The target is the bacterial small ribosomal subunit protein bS16.

Target sequence: MVAMRLARQGTNKRAFFRIVVAEKSFPRNGRTIENVGTYDPLKTDAQVVLKMDRVKFWLEKGAQPTLGVKNLLRKYLK

Starting binder: MSRYEKLDFLDEVAELFFLDEIVKFLKRQGVAMIRRYASEFEGEPEVLSLMKRAIRAPNARTAFGYIDRAIEVLEQ

Co-folded model of the target and the binder:
Amino acid sequence: MVAMRLARQGTNKRAFFRIVVAEKSFPRNGRTIENVGTYDPLKTDAQVVLKMDRVKFWLEKGAQPTLGVKNLLRKYLK
Amino acid sequence: MSRYEKLDFLDEVAELFFLDEIVKFLKRQGVAMIRRYASEFEGEPEVLSLMKRAIRAPNARTAFGYIDRAIEVLEQ
Repeated sequence: MVAMRLARQGTNKRAFFRIVVAEKSFPRNGRTIENVGTYDPLKTDAQVVLKMDRVKFWLEKGAQPTLGVKNLLRKYLK
Repeated sequence: MSRYEKLDFLDEVAELFFLDEIVKFLKRQGVAMIRRYASEFEGEPEVLSLMKRAIRAPNARTAFGYIDRAIEVLEQ
């Protein structure tokens, strides 16, 4: 089963997140399949960047977004 | 819940709190999830304490910090 979720990046002082596709059976901090976006809360513009073609591709393949990612996608995906 | 299931749950709650600044009302959803599943963490008293602090946090950023600490504790 393939999930779409946030994965923490950076340091404690400058944390940001990748939006990733990963096998649900993989270890939580292990290998991911693909990076499909980023979320940087410190930016004033473009806090969320999505590779729309990759996001749509994986959703079409049945990747299951977490509740948080689902709500994020509803806001940014048309 | 297994240890991995507990970590997956905490990760999803942390996501909700972290995203609350750009998608409204996600803090409420995260708090509701903590309240619904708190009994599954009775065997993890330090983790449960941090989860309860997250419920009482004044904002989602502070709540995220408590959940991030809870994840660190459970991973040890």

Every structure and every effect on binding described here is a computer prediction, not a measurement.

## Trial 1

Glu12Ala/Leu26Asp/Asp68Glu on the target: probable large impairment, with no reliable bound model. In the starting binder, Glu12 lies against target Thr66 and hydrogen-bonds to the Leu67 backbone, which an alanine side chain cannot do. Binder Leu26 trades its greasy contact with target Asn71 for a charge, while position 68 keeps the acid that pairs with target Arg8. The first two edits look more disruptive, but neither is isolated. The starting binder remains the template, the best design so far.

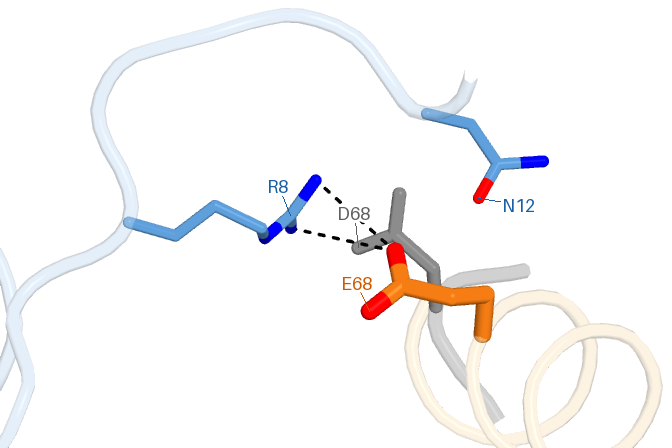
Asp68Glu near target Arg8 and Asn12, with the old side chain gray, the new one orange and target residues blue. Each close-up shows one of several predicted models, with close polar atoms joined by dashes; the discussion ignores those that don't recur across predictions.

## Trial 2

In the presence of Glu15Asp/Leu26Pro/Gln29Arg, predicted binding appears greatly diminished, and no dependable pose emerges. Binder Glu15 hydrogen-bonds to target Thr66 and the Leu6 backbone, and aspartate has less reach. Gln29 only grazes target Leu67 and Asn71. Proline at 26 removes the leucine resting on Asn71 and could distort helix 2, making it a plausible suspect.

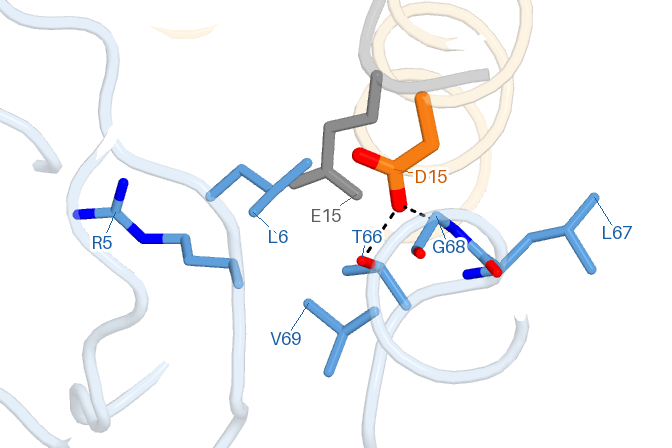
Glu15Asp with target Arg5, Leu6 and Thr66 through Val69.

## Trial 3

With Val23Gln, the binder's predicted hold loosens drastically, leaving no convincing complex. Val23, in the loop after binder helix 1, sits against target Asn71 and Leu72. This single edit suggests that a longer, polar side chain suits that spot poorly.

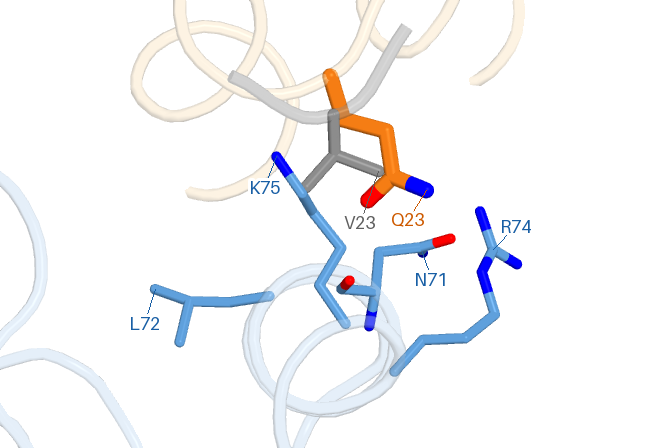
Val23Gln beside target Asn71, Leu72, Arg74 and Lys75.

## Trial 4

Phe18Val on the target: probable improvement, and the new template. In binder helix 1, Phe18 contacts target Phe17, Tyr39 and Pro41. Valine keeps both aromatic partners and gives up Pro41, while binder Asp11 stops packing against target Arg28. Lost contacts do not explain a gain, but the smaller side chain may let the helix seat more comfortably.

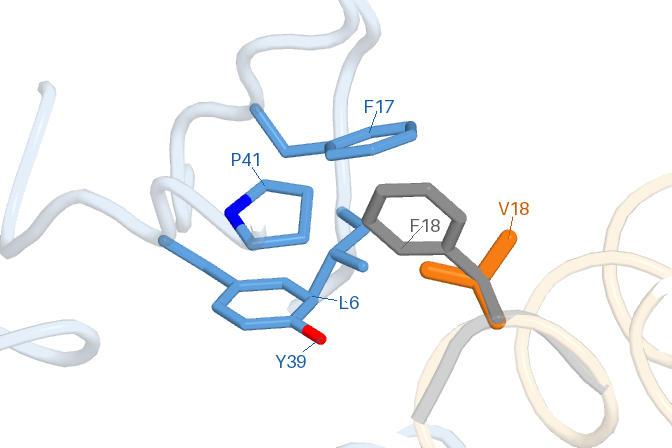
Phe18Val among target Leu6, Phe17, Tyr39 and Pro41.

## Trial 5

In the presence of Val18Phe/Phe25Glu/Ala32Ser, modelled binding appears diminished. Phe18 regains target Pro41 and binder Asp11 returns to target Arg28, but binder Glu15 loses a hydrogen bond to the target's Val69 backbone. Positions 25 and 32 make no lasting target contact before or after. Undoing trial 4 is the simplest explanation, though the other edits may contribute.

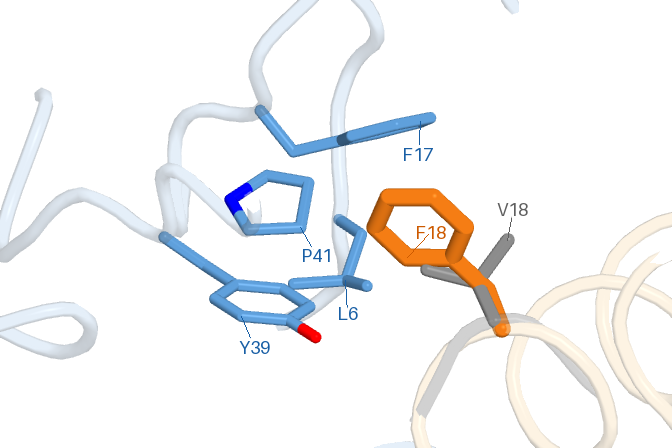
Val18Phe among target Leu6, Phe17, Tyr39 and Pro41.

## Trial 6

With Leu7Asn/Ile22Arg/Met33Phe, the predicted hold loosens. Asn7 abandons the leucine's contact with target Arg28, while Phe33 reaches target Leu67 better than methionine does. In the binder loop, Arg22 keeps target Tyr39 and the backbone bond to Lys75, and adds hydrogen bonds to Gln47 and Tyr76. However, it loses Leu72 and puts a positive charge near Lys75, which may outweigh those additions.

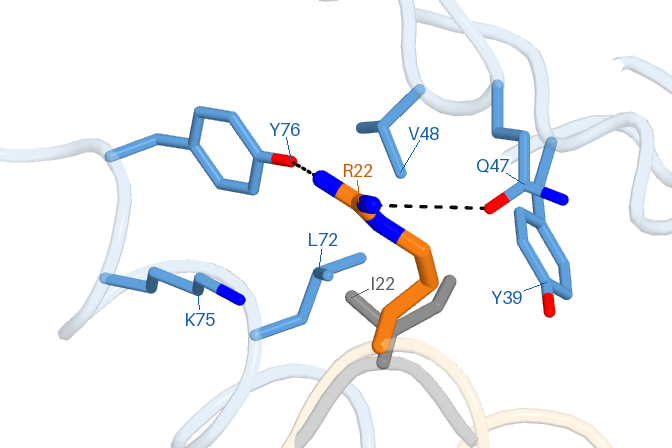
Ile22Arg with target Tyr39, Gln47, Leu72, Lys75 and Tyr76.

## Trial 7

Glu12Gln/Glu15Asp/Asp68Glu on the target: probable improvement, and all three edits enter the template. Gln12 preserves the contact with target Thr66 and the bond to the Leu67 backbone. Asp15 loses the target's Val69 backbone but retains the Leu6 and Thr66 hydrogen bonds and gains a salt bridge to Arg28. The longer Glu68 both pairs with target Arg8 and lies against it.

Nearby, binder Asp11 gains a salt bridge to target Arg5, although binder Leu7 and Glu75 let go of Arg28. The acids seem better placed among the target's arginines, but no edit can take sole credit. Asp15 and Glu68 also appeared in trials 2 and 1, which shifts suspicion there toward their companion edits.

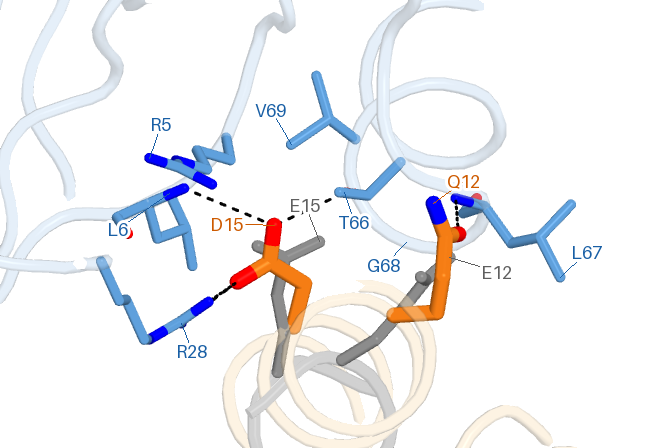
Glu15Asp and Glu12Gln with target Arg5, Leu6, Arg28, Thr66 and Leu67.

## Trial 8

In the presence of Asp8Glu/Gln12Tyr/Ile71Thr, predicted binding appears sharply diminished, with no trustworthy pose. Glu8 keeps the charge that pairs with target Lys24 but changes its reach, and binder Ile71 only brushes target Arg28. Tyr12 puts a bulky ring where glutamine bonds to the target's Leu67 backbone. A poor fit there is plausible but not isolated.

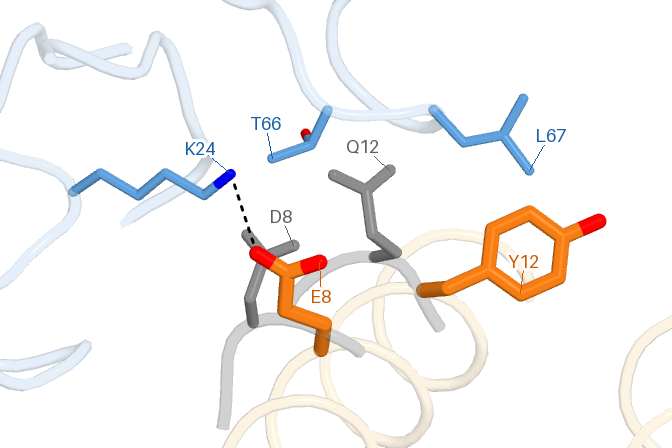
Gln12Tyr and Asp8Glu with target Lys24, Thr66 and Leu67.

## Trial 9

With Ala14Gly, the modelled hold loosens greatly. Binder Ala14 has only a glancing contact with target Arg28, and glycine has none. Farther off, binder Asp8 stops packing on target Lys24, Asp11 loses its salt bridge to Arg5, and Met33 leaves Leu67. Glycine favors helices much less than alanine does, so it may unsettle helix 1, which carries much of the interface.

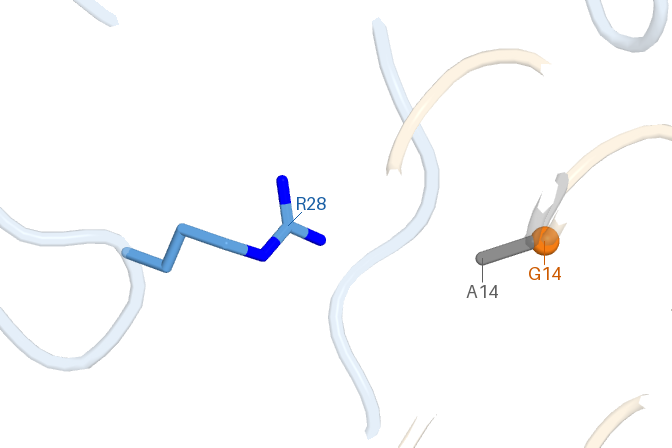
Ala14Gly beside target Arg28.

## Trial 10

Leu7Ile/Val18Glu/Glu68Arg on the target: probable severe impairment, without a credible complex. Binder Leu7 has no stable target contact in this template, but the other two positions do. Glu18 brings a charge to the hydrophobic patch of target Leu6, Phe17 and Tyr39, and Arg68 replaces the partner of target Arg8 with a like charge. Either could account for the result.

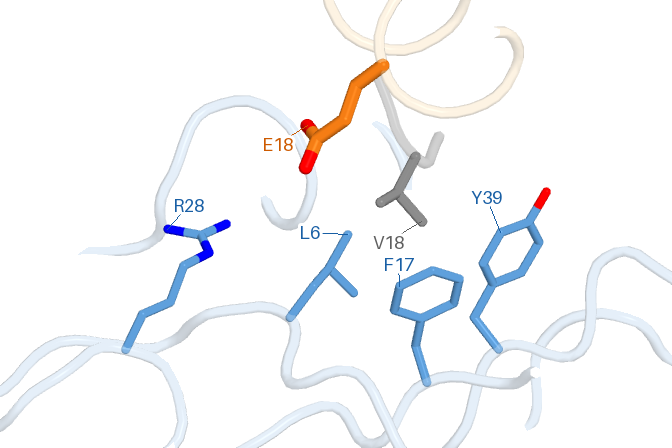
Val18Glu with target Leu6, Phe17, Arg28 and Tyr39.

## Trial 11

In the presence of Asp8Ser/Leu19Ile/Glu68Lys, computed binding appears greatly diminished, and the pose is again unreliable. The binder gives up the acids that pair with target Lys24 and Arg8. Leu19 nestles among target Leu6, Tyr39, Gly68, Val69 and Leu72, where isoleucine, branching closer to the backbone, may fit differently. Charge and shape effects cannot be separated here.

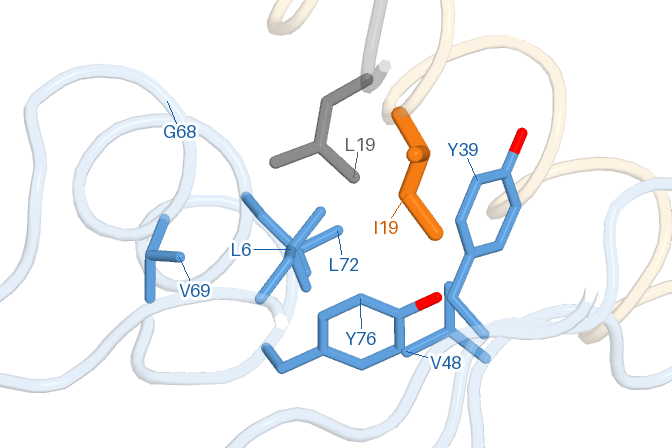
Leu19Ile, laid onto the template's pose, among target Leu6, Tyr39, Gly68, Val69 and Leu72.

## Trial 12

With Glu21Pro/Lys27Gly/Glu72Ala, the predicted hold tightens, and this becomes the template. Binder Glu21 skims target Tyr39 and Pro41, whereas proline skims only Tyr39. Positions 27 and 72 have no persistent target contact either way, and binder Ile22 loses target Leu72. The contacts do not explain the gain. Proline may stiffen the loop in a useful shape, but that is a guess.

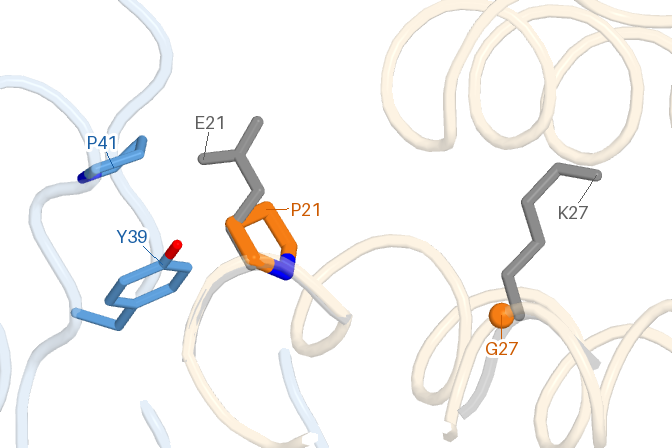
Glu21Pro and Lys27Gly, with target Tyr39 and Pro41.

## Trial 13

Phe25Gly/Lys52Arg/Ile71Gln on the target: probable large impairment. Binder positions 25 and 52 have no regular target partner before or after, and 71 still only grazes target Arg28. The visible loss is binder Val23's packing on target Leu72. Removing Phe25 or Ile71 could weaken the binder's own structure, with the glycine also making the loop near Val23 more flexible.

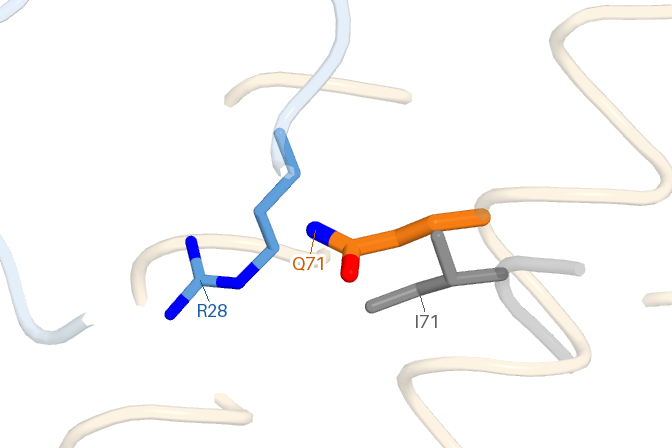
Ile71Gln near target Arg28.

## Trial 14

In the presence of Val18Ile/Leu19Met/Ile22Leu, predicted binding appears drastically diminished, with no well-defined pose. All three binder residues touch target Tyr39 in the template, and 18 and 19 also share Leu6. The replacements remain hydrophobic but alter size or branching together, which suggests that this patch needs a particular shape as well as greasy side chains.

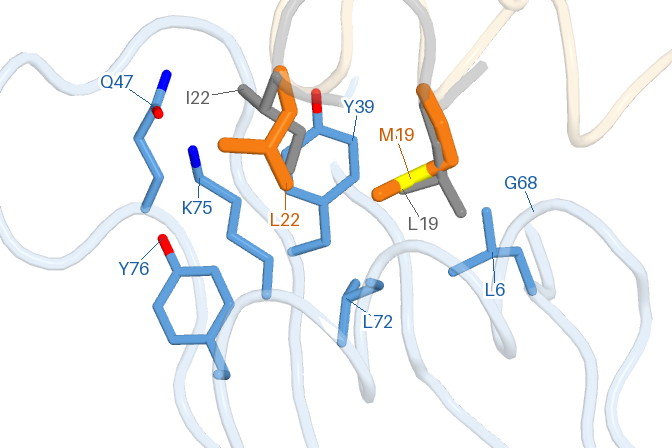
Leu19Met and Ile22Leu with target Leu6, Tyr39, Gly68, Leu72 and Lys75.

## Trial 15

With Val18Thr, the modelled hold loosens. Threonine is nearly valine's shape and still contacts target Leu6, Phe17 and Tyr39, but it likely pays for placing a hydroxyl in that nonpolar setting. Binder Asp11 also loses its Arg5 salt bridge and its packing and backbone bond with Arg28 on the target. New Arg28 contacts from binder Ile71 and Glu75 apparently do not compensate.

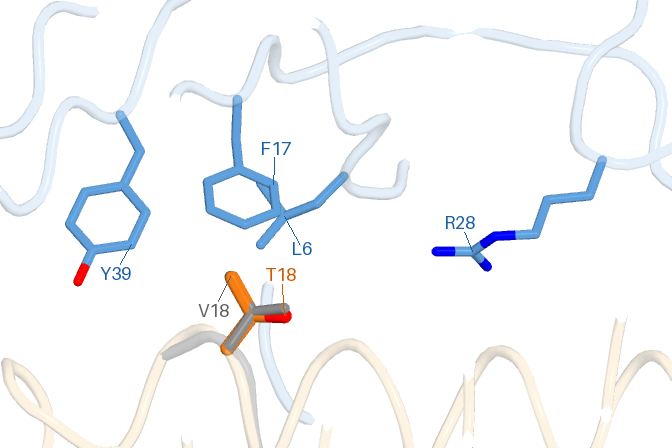
Val18Thr with target Leu6, Phe17, Arg28 and Tyr39.

## Trial 16

Ala14Gly, now in the Pro21 template, on the target: probable large impairment. The light touch on target Arg28 disappears again. This time binder Asp11 loses its backbone bond to Arg28, while binder Glu75 bonds to that residue's backbone. The same outcome with different contact changes fits the idea that alanine supports helix 1.

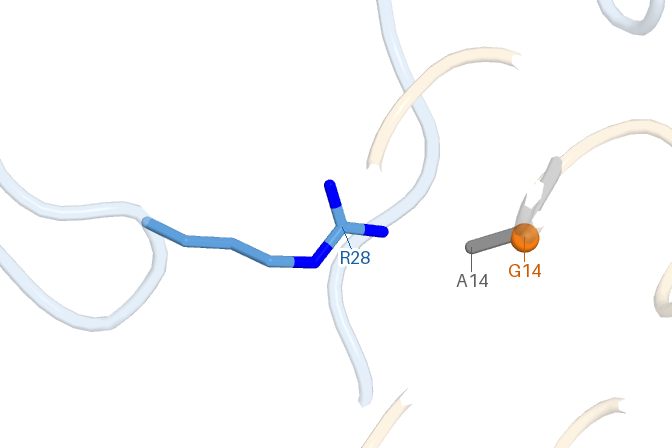
Ala14Gly next to target Arg28.

## Trial 17

In the presence of Gln29Asp, predicted binding appears strongly diminished. Gln29, in binder helix 2, just reaches target Leu67, and aspartate does not. Binder Asp11 also loses its salt bridge to target Arg5 and its backbone bond to Arg28. So faint a direct contact hardly explains the drop, but aspartate's charge and low helix propensity might shift the binder.

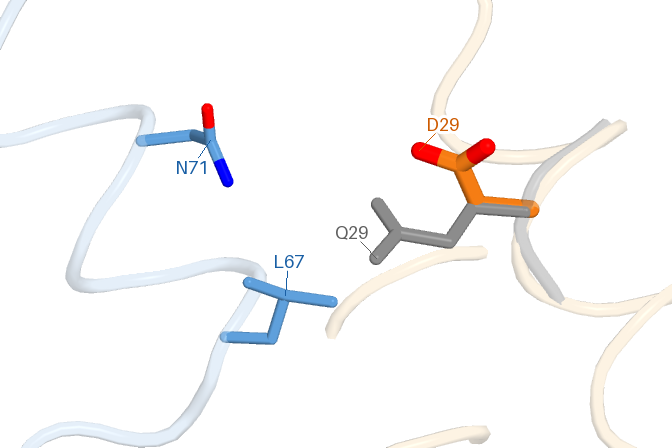
Gln29Asp near target Leu67 and Asn71.

## What the predictions favor

The best design comes from trial 12 and carries Glu12Gln/Glu15Asp/Phe18Val/Glu21Pro/Lys27Gly/Asp68Glu/Glu72Ala. It is predicted to bind far better than the starting binder, with a confidently modelled interface.

Final binder: MSRYEKLDFLDQVADLFVLDPIVKFLGRQGVAMIRRYASEFEGEPEVLSLMKRAIRAPNARTAFGYIERAIAVLEQ

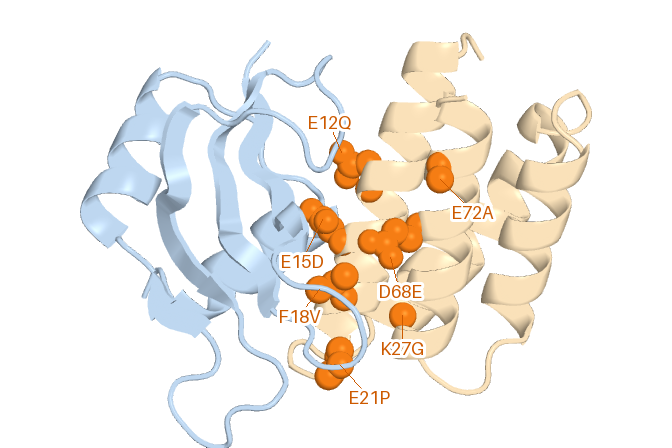
The final complex, with the target pale blue, the binder pale orange and side chains that differ from the start as orange spheres.

The predictions favor a closely fitted aliphatic center. Binder Val18 and Leu19 cover target Leu6 and Tyr39, with Val18 also reaching Phe17. Ile22 rests on Tyr39, Val23 on Leu72, Leu26 on Asn71, and Leu16 and Met33 on Leu67. At position 18, valine is preferred to both the larger phenylalanine and the more polar threonine.

Around that center, the models favor acids facing the target's basic residues: binder Asp8 at Lys24, Asp11 at Arg5 and Arg28, Asp15 at Arg28, and Glu68 at Arg8. Binder Gln12 and Asp15 add hydrogen bonds to the target's Leu67 and Leu6 backbones.

The clearest things to avoid are glycine at binder position 14, glutamine at 23 and aspartate at 29, each predicted to be very costly on its own. Positive charge at 22 or 68, replacing Leu26, and reshaping 18, 19 and 22 together also look unfavorable, though that evidence comes only from combined edits.